Changing a minibinder against cold shock protein CspA

A methionine at the very start of the chain marks this site on cold shock protein CspA from Erythrobacteraceae. Beside it lie a threonine, a patch of strands and a polar loop. The binder, 84 residues long, faces them with helices 1 and 3.

Target sequence: MTKYGNIRSYDSGKGSGTIAPEQGGAVLDFGKSDLQQEASTPKSGQRFSYETKQADGGKECATNLRQQEQSVRQDGKQRDQASQQQG

Starting binder: MLTTVKEAMKAFDRINGILIKYAEKMSKRQLAYYAMRLMMIRMDLSFIALKVPKGSKEYKQIKNLKANIEIDLKDIEKYYKQAQ

Backbone model:
């Protein structure tokens, strides 16, 4: 089943990181190949969805990581593109 | 019918939470019910995607949420084969 967690750390030089499950428990390791979007570098605190897999030796790891973006702008003032913000 | 990504995310999170807790013990009928609910959310997301810009955060969230739905549908199928 789909799980959710927050990035604990990411080393872009090594292409590896850790994610903390929202329900608690041990942090899970993941590699760059476990990320679904290569254009976005994970940052500490970001929320991702993931699956668990067992690596060799039975260790549980995270894979299929997808960043969870906020979809709804409740407050109309994101000034990244202020003059073109319509509606 | 769900009309926003936020509504679809909430609906998915509710179902996904139930599946995480109980899927191993669900009957075939219960698993089929939740699979149908997930497919309906996926359909609603496809309609919402027609209304959002393709480069937007909302569009990326729709793609990600559809992918997470596929994960859950695949896991439901595994439990379904083992269930009573």
């Amino acid at each position: 089943m789909t799980k959710y967690g927050n990035i604990r750390s990411y080393d872009s030089g090594k292409g590896s990181g850790t994610i903390a499950p929202e329900q608690g428990g041990a942090v899970l390791d993941f590699g760059k190949s476990d990320l679904q979007q290569e254009a976005s570098t994970p940052k500490s605190g970001q929320r991702f969805s993931y699956e668990t897999k067992q690596a060799d030796g039975g260790k549980e790891c995270a894979t299929n990581l997808r960043q969870q973006e906020q979809s709804v702008r409740q407050d109309g003032k994101q000034r990244d593109q202020a003059s073109q913000q319509q509606g | 019918m769900l009309t926003t990504v936020k509504e679809a995310m909430k609906a998915f999170d509710r179902i996904n939470g139930i599946l995480i807790k109980y899927a191993e013990k669900m009957s075939k009928r219960q698993l089929a019910y939740y699979a149908m609910r997930l497919m309906m959310i996926r359909m609603d997301l496809s309609f919402i995607a027609l209304k959002v810009p393709k480069g937007s955060k909302e569009y990326k969230q729709i793609k990600n949420l559809k992918a997470n739905i596929e994960i859950d549908l695949k896991d439901i199928e595994k439990y379904y084969k083992q269930a009573q």

Nothing here was made or tested in a laboratory, so all structures and binding effects are predictions. Each step alters the current lead, the best design so far, and is compared with it. Residues belong to the binder unless marked as the target's.

1. Q: Ile71 in helix 3 packs against target Glu51. What does valine in place of Ile71 do? A: The modelled interface improves, and this design becomes the current lead. Valine keeps the contact with target Glu51. Its shorter branched side chain may fit more easily, though the contacts show no clear reason.

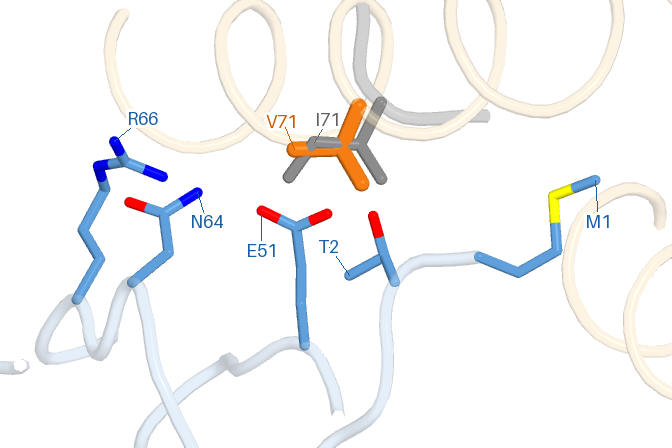
Valine in place of Ile71 near target Met1, Thr2 and Glu51, with the old side chain gray, the new one orange and the target's residues blue. Here and below, any dashes link polar atoms that lie close in one sampled model; some don't hold up in repeat predictions, and the text doesn't count them.

2. Q: In helix 3, Gln61 packs against target Glu69, and Lys74 has no steady partner. Asp75 touches target Met1, hydrogen-bonds to its backbone and sits near target Glu51. What follows from arginine in place of both Gln61 and Lys74, with serine in place of Asp75? A: This is a better predicted binder, and all three changes carry forward. Arg61 forms a salt bridge with target Glu69, and Arg74 with target Glu51. Ser75 keeps the aspartate's contacts without its negative charge. Asn64 trades a hydrogen bond to the backbone of target Gln67 for one to target Gln68, and Val71 now touches target Thr2. Better charge matching probably helps, but no single change can be credited.

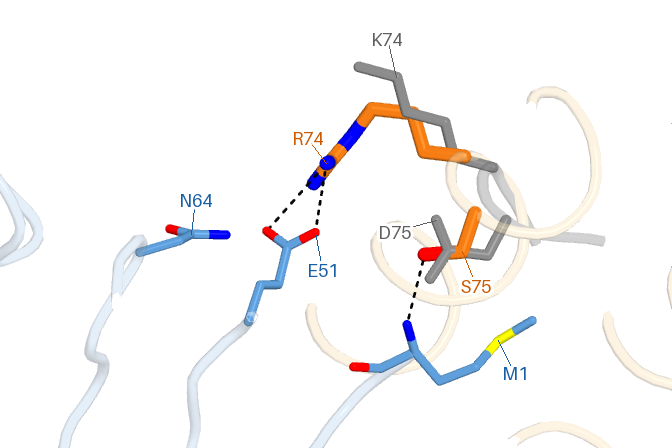
Serine in place of Asp75 and arginine in place of Lys74, with target Met1, Glu51 and Asn64.

3. Q: Tyr79 in helix 3 rests against target Met1. How does leucine in place of Tyr79 fare? A: The modelled interface is about as good as before, and the current lead keeps tyrosine. Leucine only grazes the methionine, which suggests that the ring's contact adds little.

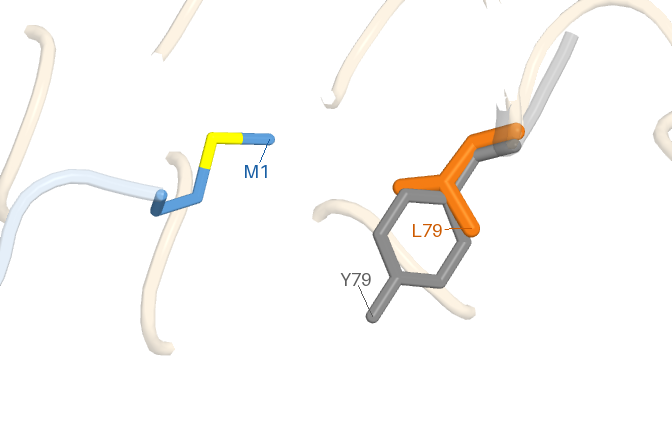
Leucine in place of Tyr79, with target Met1.

4. Q: Phe12 in helix 1 packs against target Thr2. What about proline in place of Phe12? A: The modelled interface deteriorates sharply, and the binder cannot be placed reliably. Proline lacks both the aromatic ring and the backbone NH that a helix needs, so it may disturb the fold as well as the contact.

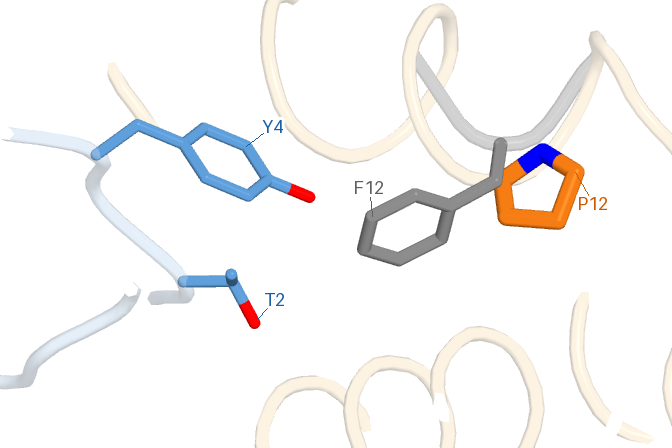
Proline in place of Phe12, overlaid on the earlier pose, with target Thr2 and Tyr4.

5. Q: Ile20 in helix 1 touches target Met1, Arg61 pairs with target Glu69, and Glu77 in helix 3 has no steady partner. What comes of phenylalanine in place of Ile20, glutamine in place of Arg61 and leucine in place of Glu77? A: The result is a much poorer predicted binder. Phe20 packs against target Lys3 instead of the methionine. Gln61 still touches target Glu69 and hydrogen-bonds to its backbone, but the salt bridge is gone. Leu77 makes no lasting contact. Losing the methionine packing and the charge pair may both contribute.

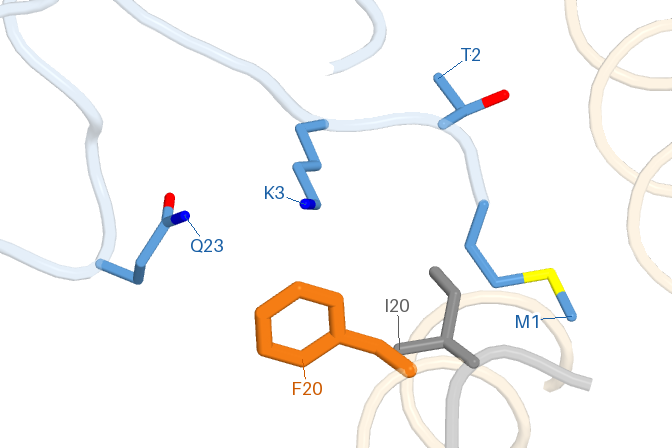
Phenylalanine in place of Ile20, with target Met1, Thr2, Lys3 and Gln23.

6. Q: In helix 3, Asn64 hydrogen-bonds to target Arg66 and Gln68, and Val71 touches target Met1, Thr2 and Glu51. Asp72 packs against target Met1 and hydrogen-bonds to the side chain and backbone of target Thr2. What happens with arginine in place of Asn64, alanine in place of Val71 and glutamate in place of Asp72? A: Predicted binding is far poorer, with no dependable pose. Arginine might repel target Arg66, alanine offers less packing, and glutamate may overreach the threonine, but their effects cannot be separated.

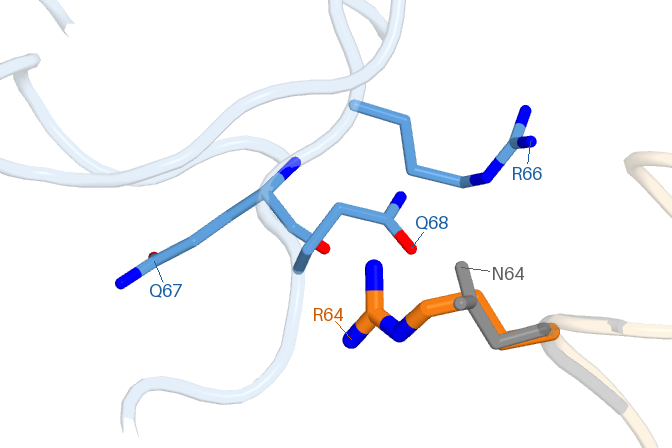
Arginine in place of Asn64, overlaid on the earlier pose, with target Arg66, Gln67 and Gln68.

7. Q: Asp72 contacts target Met1 and Thr2. What does isoleucine in place of Asp72 do alone? A: The modelled interface deteriorates severely, leaving the binder's position uncertain. Isoleucine's side chain cannot accept hydrogen bonds, so losing those to the threonine is a likely cause.

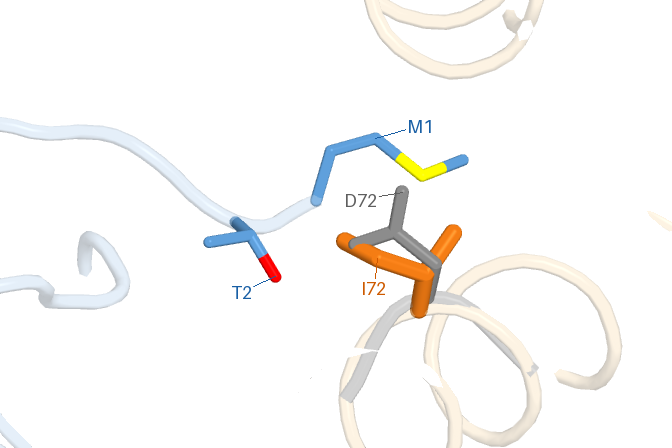
Isoleucine in place of Asp72, overlaid on the earlier pose, with target Met1 and Thr2.

8. Q: And leucine in place of Asp72, at the same contact with target Met1 and Thr2? A: This too is a far poorer predicted binder, without a trustworthy pose. Leucine resembles aspartate in shape but is nonpolar, so filling the space is apparently not enough.

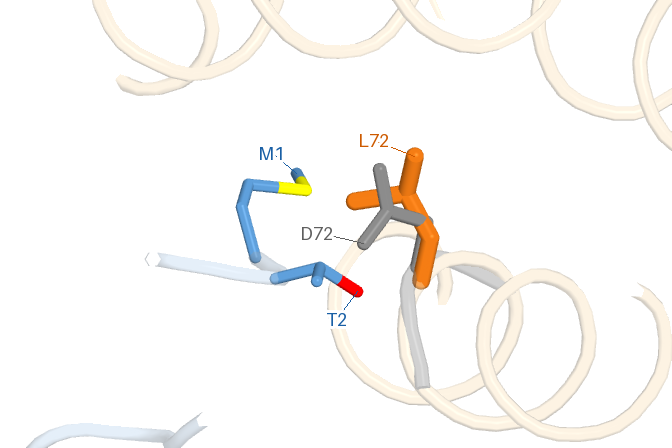
Leucine in place of Asp72, overlaid on the earlier pose, with target Met1 and Thr2.

9. Q: Phe12 touches target Thr2, Tyr79 touches target Met1, and Asp72 contacts both. How do valine in place of Phe12, tyrosine in place of Asp72 and leucine in place of Tyr79 fare? A: The modelled interface deteriorates greatly, and no clear placement emerges. Leu79 alone made little difference, so suspicion falls on the bulky ring at 72, the reduced side chain at 12, or both.

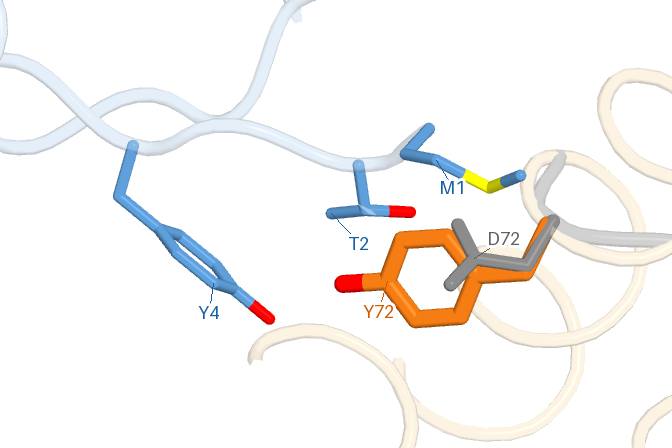
Tyrosine in place of Asp72, overlaid on the earlier pose, with target Met1, Thr2 and Tyr4.

10. Q: Ala23 in helix 1 grazes target Met1, Asn64 bonds to target Arg66 and Gln68, and Asp72 to target Thr2. What follows from glutamate in place of Ala23, histidine in place of Asn64 and phenylalanine in place of Asp72? A: The design is a much poorer predicted binder and has no settled pose. Losing the aspartate could be enough to explain this, so little can be said of the other changes.

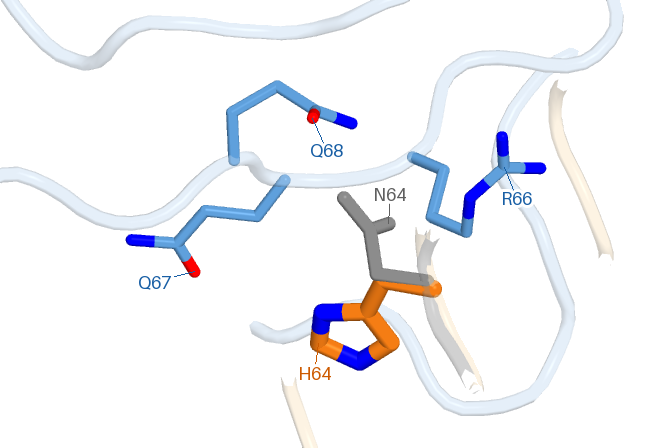
Histidine in place of Asn64, overlaid on the earlier pose, with target Arg66, Gln67 and Gln68.

11. Q: Leu2, in a loop, has no steady partner, and Ile20 touches target Met1. Asn68 in helix 3 hydrogen-bonds to target Tyr4 and Arg66, packs against target Thr2 and bonds to it through its own backbone. What about tyrosine in place of Leu2, leucine in place of Ile20 and histidine in place of Asn68? A: The modelled interface deteriorates markedly, and the binder shifts. His68 gives up the asparagine's hydrogen bonds for one to target Ser49. Leu20 extends to target Lys3 and Tyr4, while Tyr2 stays free. Asp13 and Asn16 gain bonds to target Tyr4, but Arg61, Asn64 and Val71 lose contacts. The larger histidine may be what displaces the binder, though it is not tested alone.

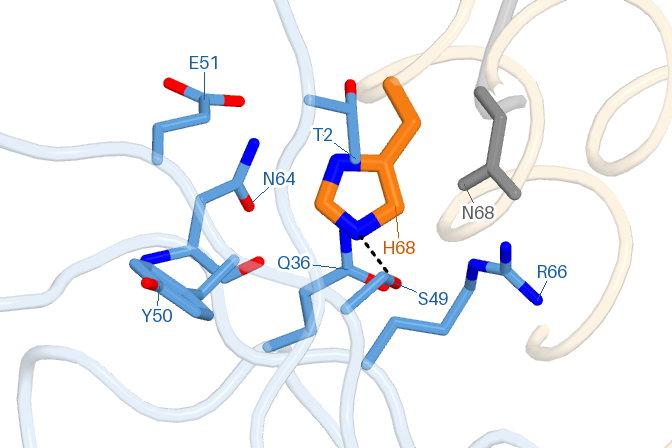
Histidine in place of Asn68, with target residues including Thr2, Ser49, Tyr50 and Arg66.

12. Q: Leu19 in helix 1 packs against target Met1, Asp72 bonds to target Thr2, and Arg74 pairs with target Glu51. What comes of glutamate in place of Leu19, with glutamine in place of both Asp72 and Arg74? A: Predicted binding falls steeply, and the pose is unreliable. Charge beside the nonpolar methionine, a longer neutral side chain at 72 and the removal of a salt bridge could each play a part.

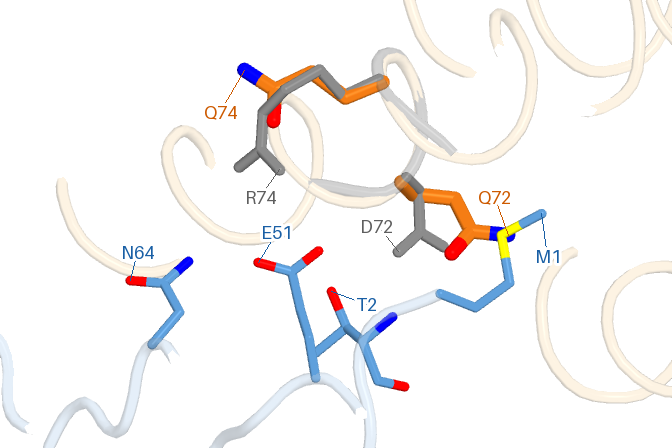
Glutamine in place of Asp72 and Arg74, overlaid on the earlier pose, with target Met1, Thr2 and Glu51.

13. Q: Asn68 bonds to target Thr2, Tyr4 and Arg66. What does arginine in place of Asn68 do? A: The modelled interface deteriorates. Arginine keeps the bonds to target Thr2 and Tyr4 and reaches target Ser49 and Gln68, while Asn64 regains its bond to target Gln67. The bond to target Arg66 is lost, however, and a long positive side chain probably suits that neighbour less well.

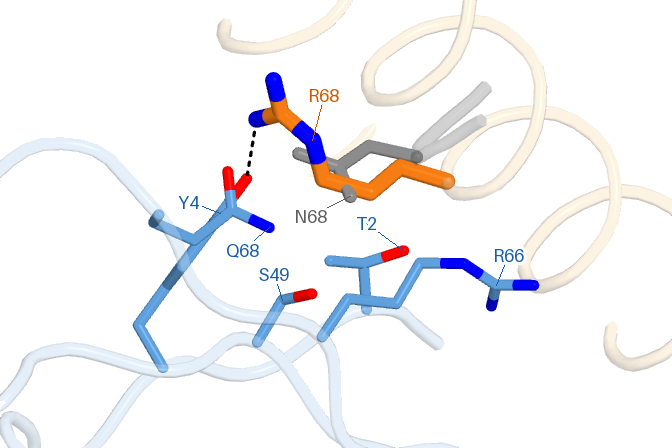
Arginine in place of Asn68, with target Thr2, Tyr4, Ser49, Arg66 and Gln68.

14. Q: Leu19, Asp72 and Arg74 meet target Met1, Thr2 and Glu51, respectively. How do valine in place of Leu19, proline in place of Asp72 and glutamine in place of Arg74 fare? A: They give a far poorer predicted binder whose placement is in doubt. Proline removes the carboxylate and may kink helix 3, while the other changes shorten a packing side chain and remove a charge.

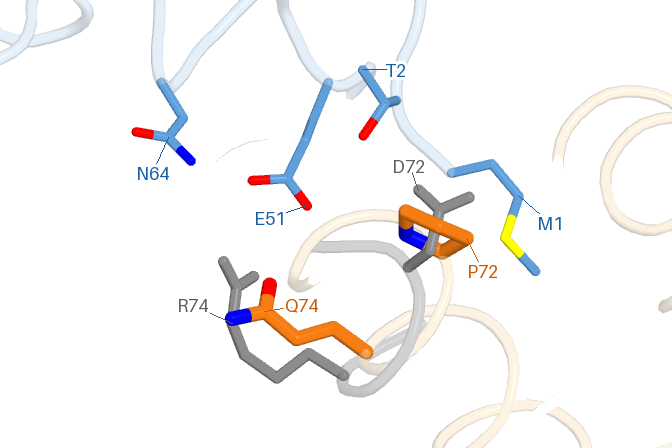
Proline in place of Asp72 and glutamine in place of Arg74, overlaid on the earlier pose, with target Met1, Thr2 and Glu51.

15. Q: Asp72 lies against target Met1 and bonds to target Thr2. What about lysine in place of Asp72? A: The modelled interface deteriorates drastically, with no credible pose. Lysine is polar, but it is long, positive and donates hydrogen bonds, whereas this spot seems to need a short acceptor.

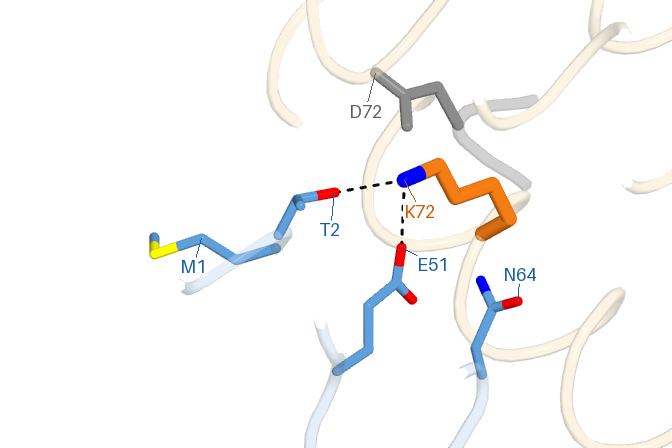
Lysine in place of Asp72, with target Met1, Thr2 and Glu51.

16. Q: Asn16 in helix 1 touches target Thr2 and hydrogen-bonds to its backbone. What happens with isoleucine in place of Asn16? A: A much poorer predicted binder results, and its position is unresolved. Isoleucine cannot replace the amide's hydrogen bond, which may help hold the target's first residues in place.

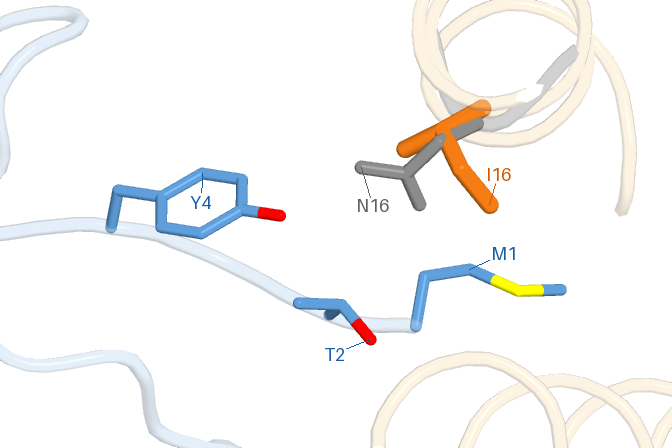
Isoleucine in place of Asn16, overlaid on the earlier pose, with target Met1, Thr2 and Tyr4.

17. Q: Ile20 touches target Met1, Arg61 pairs with target Glu69, and Ala67 in helix 3 packs against target Arg66. What follows from leucine in place of Ile20, glutamine in place of Arg61 and glycine in place of Ala67? A: The design is a poorer predicted binder. Leu20 keeps the methionine and adds target Lys3, and Asn64 regains its bond to target Gln67. However, Gln61 packs without a salt bridge, Gly67 scarcely reaches target Arg66, and Val71 leaves target Thr2. These losses may add up, and glycine may also loosen the helix.

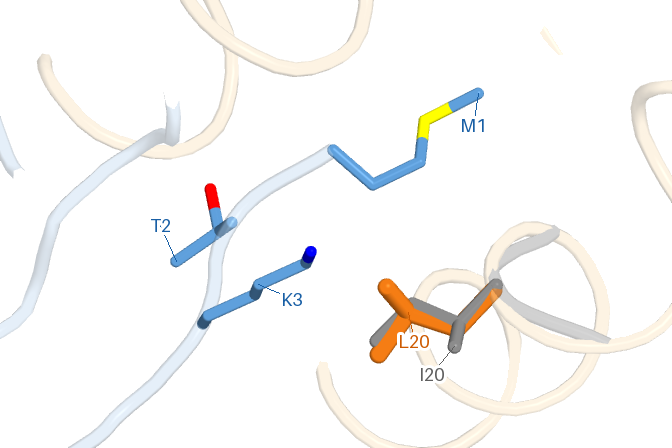
Leucine in place of Ile20, with the old binder overlaid on the new pose beside target Met1, Thr2 and Lys3.

18. Q: Asn16 and Asn68 both bond to target Thr2, and Arg74 pairs with target Glu51. What comes of glutamine in place of both Asn16 and Asn68, with asparagine in place of Arg74? A: The modelled interface deteriorates heavily, and no firm pose is found. Glutamine keeps the amide but may carry it too far. The lost charge at 74 could also be responsible.

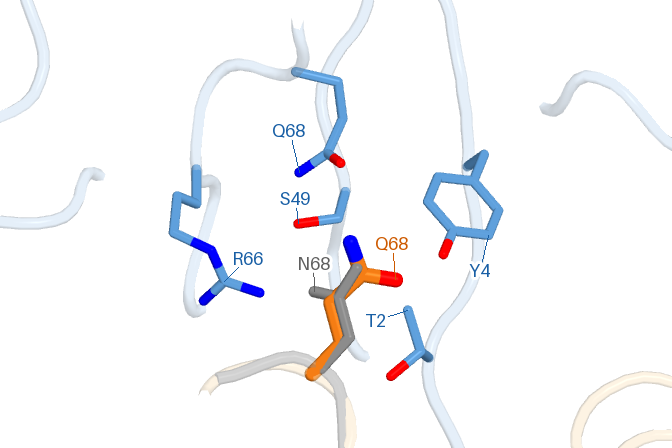
Glutamine in place of Asn68, overlaid on the earlier pose, with target Thr2, Tyr4 and Arg66.

19. Q: Asn68 links target Thr2, Tyr4 and Arg66. How does lysine in place of Asn68 fare? A: It makes a poorer predicted binder. Lysine retains the bonds to target Thr2 and Tyr4 and adds one to target Gln68, which Asn64 no longer bonds to. As with arginine, the bond to target Arg66 disappears, suggesting that a compact neutral amide fits better.

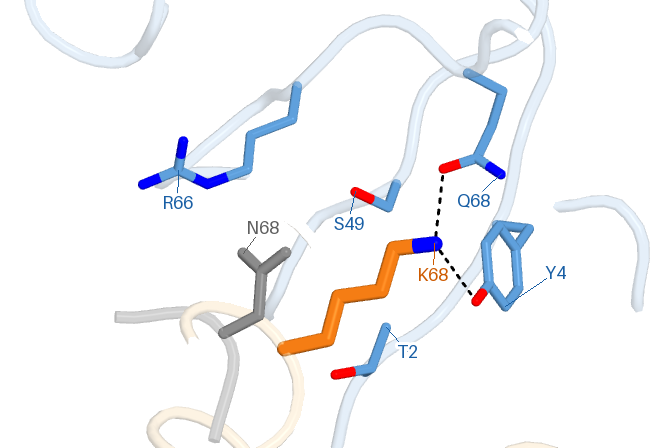
Lysine in place of Asn68, with target Thr2, Tyr4, Arg66 and Gln68.

The best design overall comes from step 2 and carries Arg61, Val71, Arg74 and Ser75. It is a far better predicted binder than the starting design, and its interface is modelled with confidence.

Final binder: MLTTVKEAMKAFDRINGILIKYAEKMSKRQLAYYAMRLMMIRMDLSFIALKVPKGSKEYKRIKNLKANIEVDLRSIEKYYKQAQ

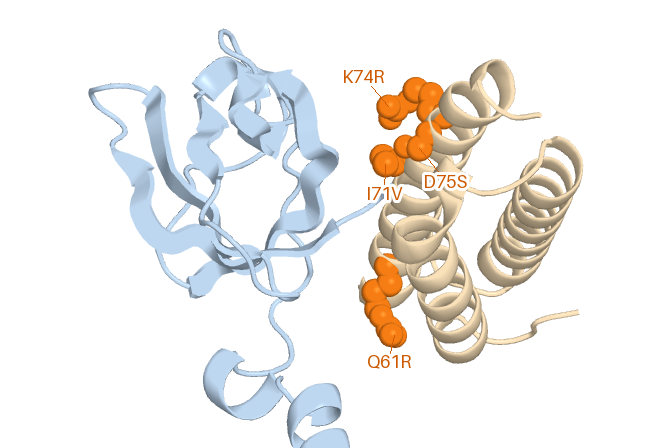
The final complex, with the target pale blue, the binder pale orange and the side chains that differ from the start as orange spheres.

The predictions favor short polar side chains around target Thr2, above all Asp72 and Asn16. Every design lacking either fares far worse, including those with a single change. Asn68 is preferred to arginine or lysine beside target Arg66, and Asn64 and Ala67 meet the same target loop.

For packing, the favored design sets Leu19, Ile20 and Val71 against target Met1, and Phe12 against target Thr2. Position 71 prefers valine to isoleucine, while 79 accepts tyrosine or leucine. Arg61 and Arg74 facing the target's glutamates, with neutral Ser75 nearby, are favored as a group. The predictions argue against proline in these helices, nonpolar replacements for Asp72 or Asn16, and long positive side chains at 68 or 72.